# Designing a minibinder for an acyl carrier protein

The binder covers a mostly helical face of an acyl carrier protein from Bacteroidota, where exposed hydrophobic side chains lie among acidic ones. The starting design is an 89-residue minibinder. All structures and binding outcomes here are computed, with no laboratory measurements behind them.

Target sequence: MSYIETKVKAIMMDKLGVEEHALDRKASFRNDLGVDSLDMIETIMELEKEFSITIPDEAAEKLTTVGSVIDYIVAQKN

Starting binder sequence: MKSEEEIVEEIEEKIREIRGPLELYAAVVYLAWKYRLSFGNFRRLVKAAIEMFPEELGIDDDSSIAIRKEARELAKKGDYEEIVKRYLQ

Computed backbone of the complex, before any changes:
Amino acid sequence: MSYIETKVKAIMMDKLGVEEHALDRKASFRNDLGVDSLDMIETIMELEKEFSITIPDEAAEKLTTVGSVIDYIVAQKN
Amino acid sequence: MKSEEEIVEEIEEKIREIRGPLELYAAVVYLAWKYRLSFGNFRRLVKAAIEMFPEELGIDDDSSIAIRKEARELAKKGDYEEIVKRYLQ
């Protein structure tokens, strides 16, 4: 598990109140984790702060699974 | 018929009159869900609310977390109707 993946999952566990085992890369925030749009907004804002990045609205709207968030942030750091 | 952008601009103007952080966050969440605002416009309004009360809504301490959680519950249940009527008719 990468450093970025570990930090992203830690933020998700804290902000969304989920355990690590629920954070499978294919898990849908809406359908599998019961995460609403406000939860996602707050989580994305924390990720922006942690990684010192800006996630544009267009990209943020596509971040529908745990894996998509991790992959996006990995791409920004490379 | 009003565009989503016109609706958001009206919401931004009206929420400036709200004096409490709980009422403000609840109003933003309710209106964003009521009008089915896009993710970007919802985030824009959340950021506007935090900028109005940065210490109460933007700091990750126990009190700011509690305010945001309570506001979320008010918005979900529709218990904020009197607050919204006062500020966002």
């Amino acid at each position: 598990m990468s450093y970025i993946e570990t930090k992203v999952k830690a933020i998700m566990m804290d902000k969304l109140g989920v355990e690590e085992h629920a954070l499978d890369r294919k898990a849908s925030f809406r359908n599998d984790l019961g995460v609403d749009s406000l939860d996602m907004i707050e989580t994305i804002m924390e990720l922006e702060k942690e990684f010192s990045i800006t996630i544009p609205d267009e990209a943020a709207e596509k971040l529908t699974t745990v894996g998509s968030v991790i992959d996006y942030i990995v791409a920004q750091k490379n | 018929m009003k565009s989503e952008e016109e609706i958001v601009e009206e919401i931004e103007e009206k929420i400036r009159e709200i004096r409490g952080p709980l009422e403000l966050y609840a109003a933003v969440v309710y209106l964003a869900w009521k009008y089915r605002l896009s993710f970007g416009n919802f985030r824009r309004l959340v950021k506007a609310a935090i900028e109005m009360f940065p210490e109460e809504l933007g700091i990750d301490d126990d009190s700011s977390i509690a305010i945001r959680k309570e506001a979320r519950e008010l918005a979900k249940k529709g218990d904020y109707e009197e607050i919204v009527k006062r500020y966002l008719q």

Each variant is built from, and compared with, the best design so far. Mutations are always in the binder.

## Variant 1

Problem: Binder Asp60 forms a salt bridge with target Lys15, while Arg72 pairs with target Asp39 and touches Leu38. What do D60L and R72E do?

Solution: Predicted binding is far weaker, and no reliable complex emerges. Leucine cannot form a salt bridge, and glutamate probably repels the target's nearby acids.

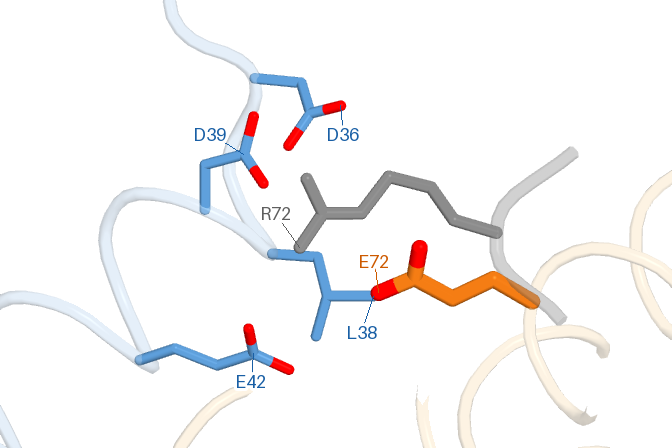
R72E near target Asp36, Leu38, Asp39 and Glu42, with the old side chain gray, the new one orange and target residues blue. Only one of the repeated predictions is pictured each time, with dashes for its possible hydrogen bonds; some don't hold up in repeat predictions, and the text doesn't count them.

## Variant 2

Problem: Phe42, on binder helix 3, rests against target Ser37, Leu38 and Ile41. How does F42V fare with R72K, which alters the partner of target Asp39?

Solution: Predicted affinity is lower. Lys72 keeps its contacts and adds a salt bridge to target Glu42, but Val42 reaches only Ile41. Binder Tyr25 also loses Leu38, suggesting poorer hydrophobic coverage.

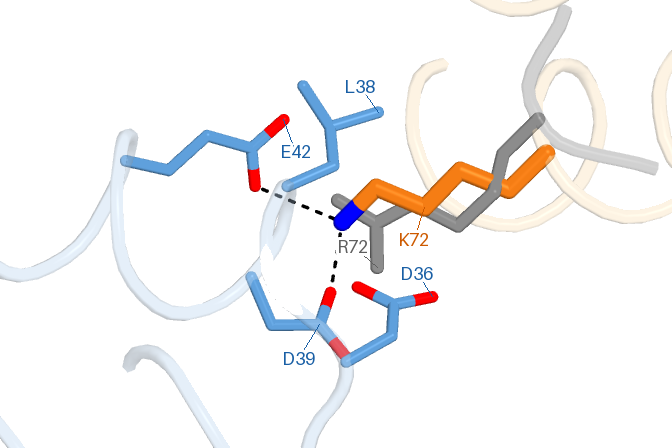
R72K beside target Asp36, Leu38, Asp39 and Glu42.

## Variant 3

Problem: F42E replaces the ring over target Leu38 and Ile41, and R68N replaces a helix 4 arginine paired with target Glu42. What follows?

Solution: The pair is computed to be unfavorable. Binder Glu42 hydrogen-bonds to target Ser37 but gives up the hydrophobic contacts, and Asn68 has no lasting partner. Either loss could be responsible.

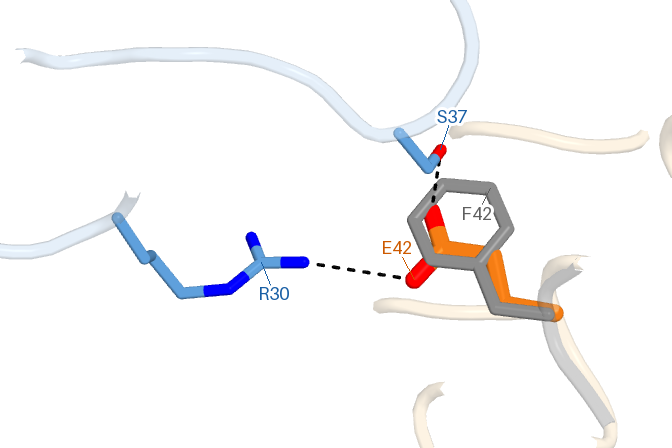
F42E near target Arg30 and Ser37, with the old binder laid onto the new pose.

## Variant 4

Problem: Met52, on binder helix 3, has no stable target contact, whereas Arg72 meets target Leu38 and Asp39. What is the effect of M52K with R72K?

Solution: Predicted binding is stronger, and both mutations are carried forward. Lys72 bridges target Asp36 and Asp39 while still touching Leu38, and binder Trp33 now meets Asp36. Lys52 makes no lasting contact, though its charge may suit the acidic target. Neither mutation can be credited alone.

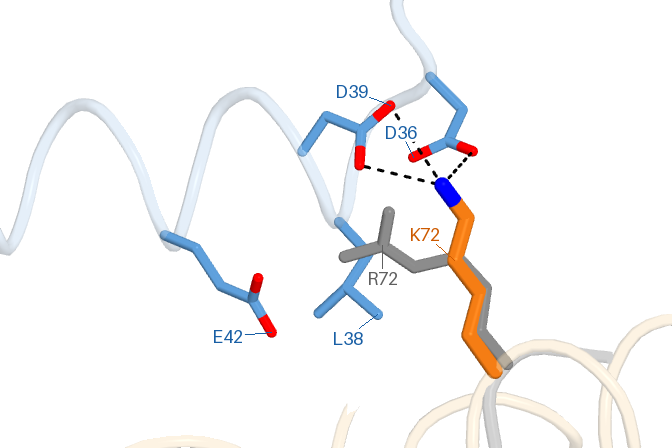
R72K among target Asp36, Leu38, Asp39 and Glu42.

## Variant 5

Problem: Phe39, on binder helix 3, spans target Ile41, Ile44, Ala60 and Glu61, and Val46 touches Ile41. How do F39V and V46L change binding?

Solution: Predicted affinity is much lower. Leu46 extends to target Leu38 and Met45, but Val39 loses Ile44 and Ala60. The added contacts apparently cannot make up for the missing ring.

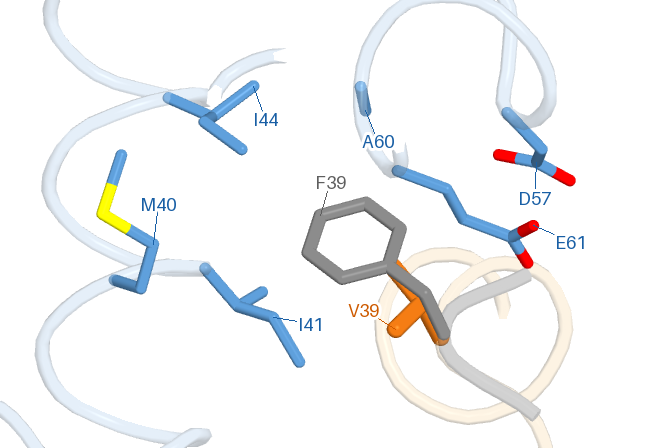
F39V facing target Met40, Ile41, Ile44, Asp57, Ala60 and Glu61.

## Variant 6

Problem: Binder Gly40 grazes target Asp57 and Glu61. Arg43 touches target Ile41, pairs with Glu48 and Asp57, and hydrogen-bonds to the Ile55 backbone. What happens with G40L and R43H?

Solution: The combination is computed to be strongly unfavorable, leaving the binding arrangement uncertain. Histidine lacks arginine's reach and dependable charge, and leucine may crowd the interface.

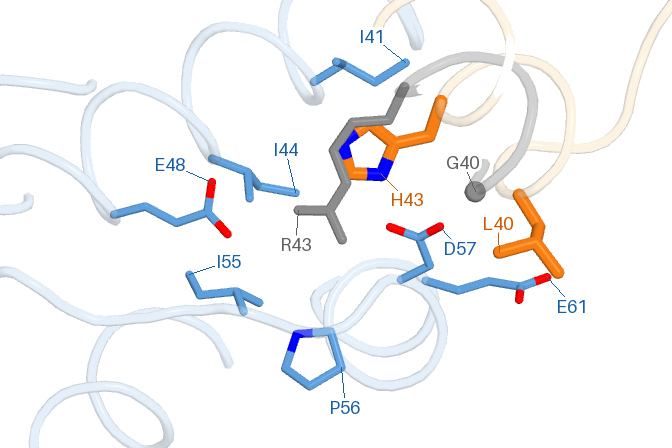
R43H and G40L near target Ile41, Glu48, Ile55, Asp57 and Glu61.

## Variant 7

Problem: Trp33, on binder helix 2, lies against target Asp36 and hydrogen-bonds to Ser37. Binder Glu82 has no regular target partner. How do W33R and E82A fare?

Solution: Predicted binding is weaker. Arg33 pairs with Asp36 but loses the Ser37 bond, and binder Lys72 shifts from Asp36 to target Glu42. The new salt bridge may merely replace an existing one. Ala82 stays out of contact.

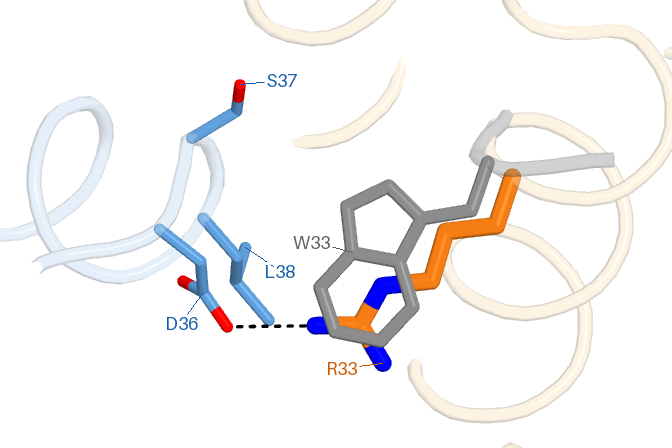
W33R beside target Asp36, Ser37 and Leu38.

## Variant 8

Problem: Tyr25, on binder helix 2, touches target Leu38 and hydrogen-bonds to Glu42. Binder Phe42 also covers Leu38. What do Y25Q and F42R do?

Solution: Predicted affinity is far lower, with no dependable pose. Even on an acidic target, polar and charged side chains probably make poor cover for an exposed leucine.

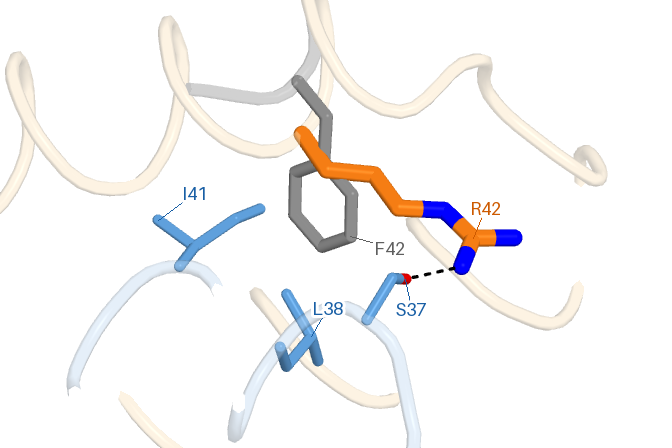
F42R near target Ser37, Leu38 and Ile41.

## Variant 9

Problem: Binder Tyr25 and Arg68 both engage target Glu42. What results from Y25K with R68N?

Solution: Predicted binding is much weaker, and the binder cannot be placed reliably. Lysine could in principle pair with Glu42, but losing both the arginine and the ring against target Leu38 likely outweighs that.

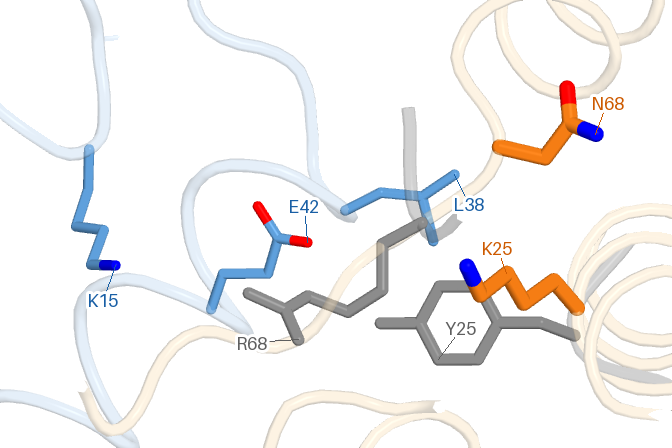
Y25K and R68N near target Lys15, Leu38 and Glu42.

## Variant 10

Problem: F39Y adds a hydroxyl to the ring beside target Ile44 and Ala60, while R43M changes the partner of target Glu48 and Asp57. What is the outcome?

Solution: This variant is computed to be highly unfavorable and yields no trustworthy complex. Methionine is long but cannot form salt bridges, and the hydroxyl may fit poorly against a nonpolar surface.

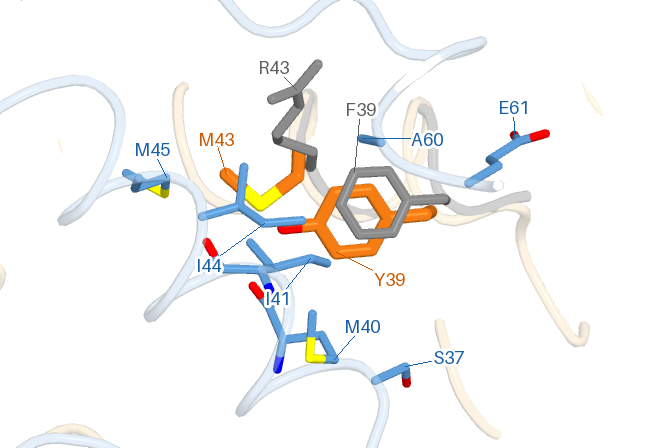
F39Y and R43M near target Met40, Ile41, Ile44 and Ala60, with the variant laid onto the earlier design's pose.

## Variant 11

Problem: Binder Phe39 and Phe42 both contact target Ile41. How does binding respond to F39H and F42H?

Solution: Predicted affinity is much lower, and the pose is unresolved. Histidine is aromatic but smaller and more polar, so a ring alone seems insufficient here.

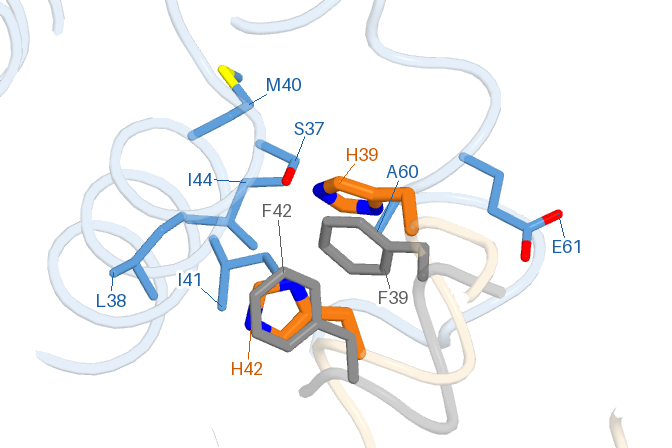
F39H and F42H around target Leu38, Met40, Ile41 and Ile44.

## Variant 12

Problem: Y25F removes the hydroxyl beside target Glu42, and V46Q replaces a valine touching target Ile41. What do they do together?

Solution: Predicted binding is far weaker, without a credible docked structure. Phenylalanine cannot make tyrosine's hydrogen bond, and glutamine brings an amide to a hydrophobic spot. Both could contribute.

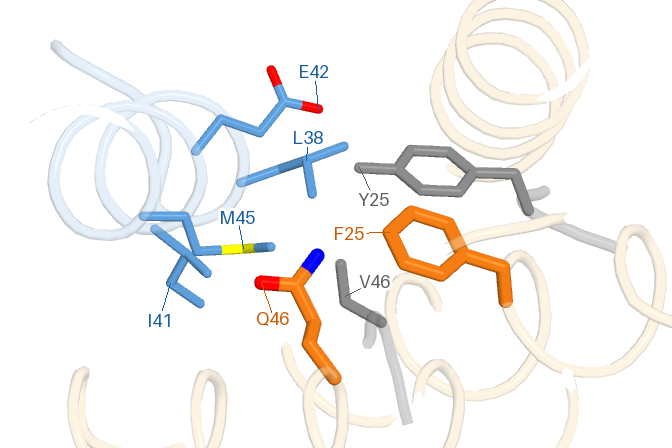
V46Q and Y25F near target Leu38, Ile41, Glu42 and Met45.

## Variant 13

Problem: Binder Gly40 only brushes target Asp57 and Glu61, while Phe42 covers target Ser37, Leu38 and Ile41. How do G40A and F42L fare?

Solution: They are computed to be strongly unfavorable. Ala40 meets Asp57, but Leu42 retains only Ile41, and binder Trp33 loses target Asp36 and Ser37. Leucine may lack the ring's breadth, or the added methyl may nudge the binder out of place.

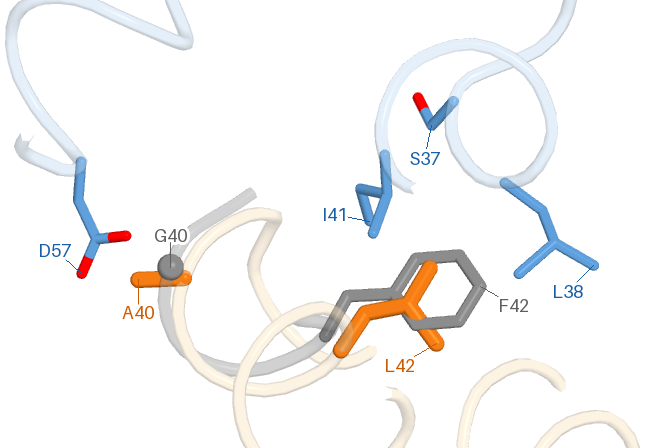
F42L and G40A beside target Ser37, Leu38, Ile41 and Asp57.

## Variant 14

Problem: Binder Val46 touches target Ile41, and Ile59, in a binder loop, has no consistent target contact. What follows from V46I and I59K?

Solution: Predicted affinity is higher, making this the best design so far, and both mutations are kept. Ile46 reaches target Leu38 as well as Ile41, plausibly filling spare room. Lys59 finds no steady partner but adds positive charge, so the credit may be shared.

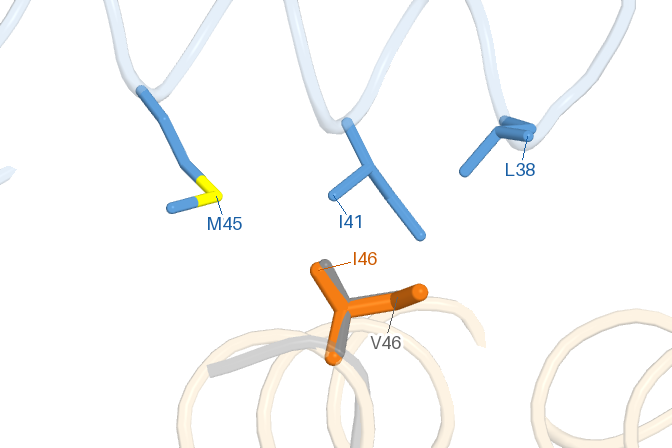
V46I beside target Leu38, Ile41 and Met45.

## Variant 15

Problem: Binder Tyr25 meets target Leu38 and Glu42, and Phe39 now spans target Met40, Ile41, Ile44, Ala60 and Glu61. What do Y25S and F39A do?

Solution: Predicted binding is much weaker, and no convincing pose is found. Such short side chains probably leave gaps where the rings sat.

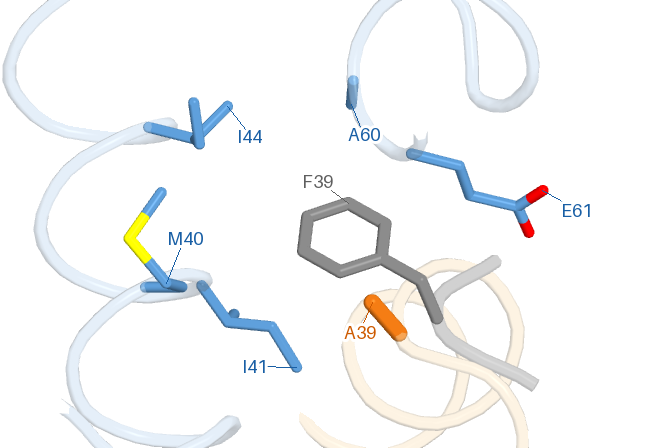
F39A facing target Met40, Ile41, Ile44, Ala60 and Glu61, with the variant laid onto the earlier design's pose.

## Variant 16

Problem: Binder Arg43 pairs with target Glu48 and Asp57, and Arg68 with target Glu42. What is the effect of R43H and R68K?

Solution: Predicted affinity is far lower. His43 touches target Ile41 and hydrogen-bonds to Asp57, but the salt bridges and the bond to the Ile55 backbone disappear. Lys68 hardly reaches Glu42. Arginine's long reach and broad charged tip may matter at both sites.

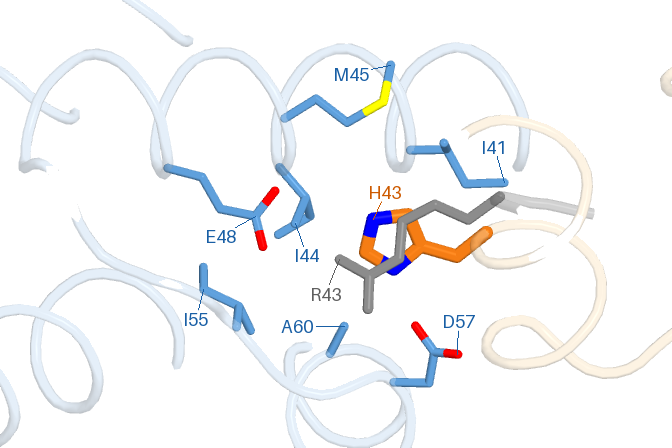
R43H near target Ile41, Glu48, Ile55 and Asp57.

## Variant 17

Problem: Val29, on binder helix 2, touches target Leu38. Lys47, on helix 3, lies along target Met45 and pairs with Glu48. How do V29Q and K47M fare?

Solution: The pair is computed to be highly unfavorable. Gln29 still touches Leu38, but Met47 has no lasting contact, and binder Trp33 loses its bond to target Ser37. The missing salt bridge and added polarity beside Leu38 are plausible causes.

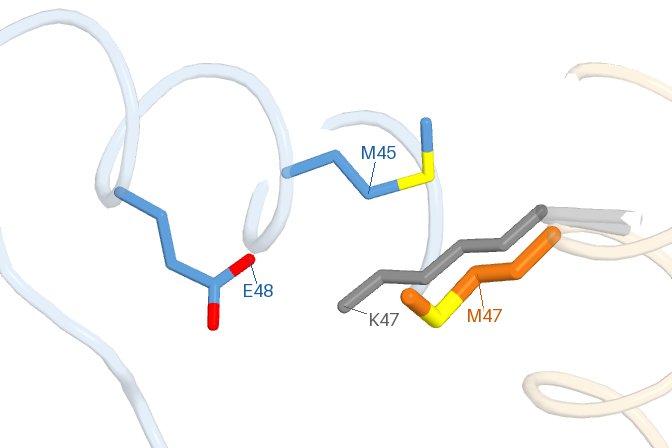
K47M near target Met45 and Glu48.

## Variant 18

Problem: Binder Phe39 and Phe42 cover the patch around target Ile41. What happens when F39Y and F42Y give each a hydroxyl?

Solution: Predicted binding is far weaker. Most contacts persist, though Tyr39 loses target Ile44 and binder Trp33 loses its bond to target Ser37. These changes hardly explain so large a drop; burying hydroxyls may be costly.

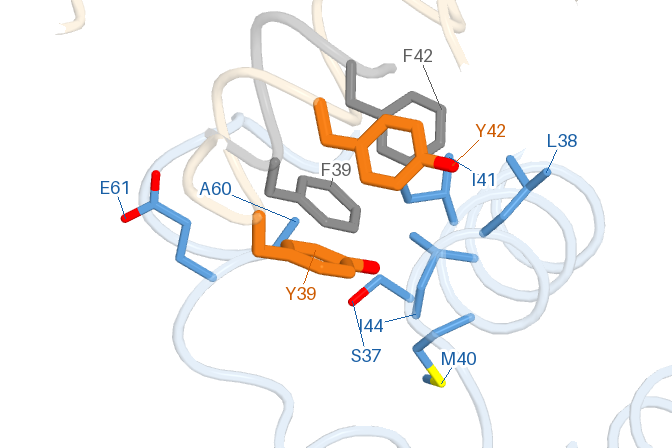
F39Y and F42Y around target Ser37, Leu38, Ile41, Ile44 and Ala60.

## Variant 19

Problem: F39Q replaces the ring over target Met40, Ile41 and Ile44, and K72R alters the partner of target Asp36 and Asp39. What results?

Solution: Predicted affinity is much lower. Arg72 preserves the lysine's contacts, whereas Gln39 only hydrogen-bonds to the target Ala60 backbone. Lost hydrophobic packing is the likelier cause.

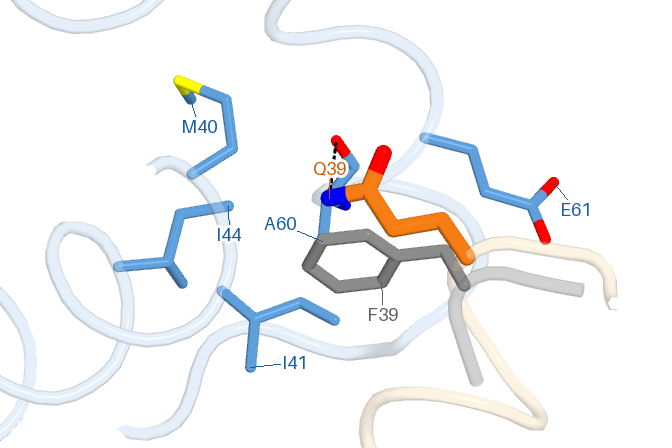
F39Q facing target Met40, Ile41, Ile44, Ala60 and Glu61.

## The best design

Variant 14 is the best overall, carrying V46I, M52K, I59K and R72K. Its interface is modelled with confidence, and its predicted binding is far stronger than that of the starting design.

Final binder sequence: MKSEEEIVEEIEEKIREIRGPLELYAAVVYLAWKYRLSFGNFRRLIKAAIEKFPEELGKDDDSSIAIRKEAKELAKKGDYEEIVKRYLQ

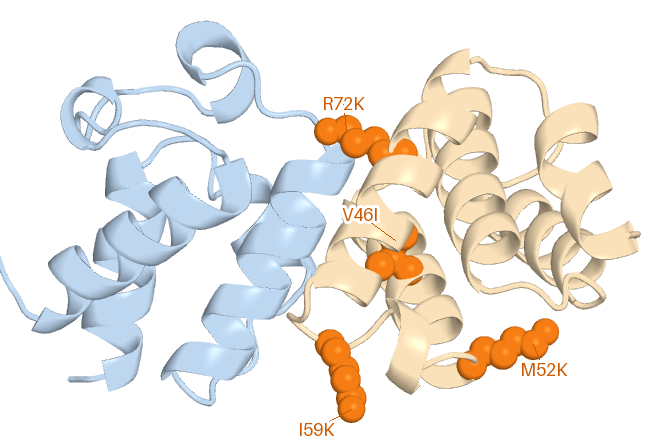
The final complex, with the target pale blue, the binder pale orange and the side chains that differ from the start as orange spheres.

## What this target wants

The predictions favor hydrophobic cover over target Leu38, Met40, Ile41 and Ile44, supplied by phenylalanines at binder positions 39 and 42, with Ile46 and Val29 alongside. Binder Tyr25 and Trp33 combine packing with hydrogen bonds to target Glu42 and Ser37.

Around that core, the predictions favor positive binder side chains that reach the target's acids: Arg43 for Glu48 and Asp57, Lys47 for Glu48, Arg68 for Glu42, and Lys72 for Asp36 and Asp39. Lysines at binder positions 52 and 59 accompany the predicted gains without steady contacts.

The changes to avoid are smaller or more polar replacements for the binder's interface rings, even tyrosine for phenylalanine, along with added bulk at Gly40 and removal or reversal of those positive charges. Because every variant pairs mutations, each single-position preference remains an inference.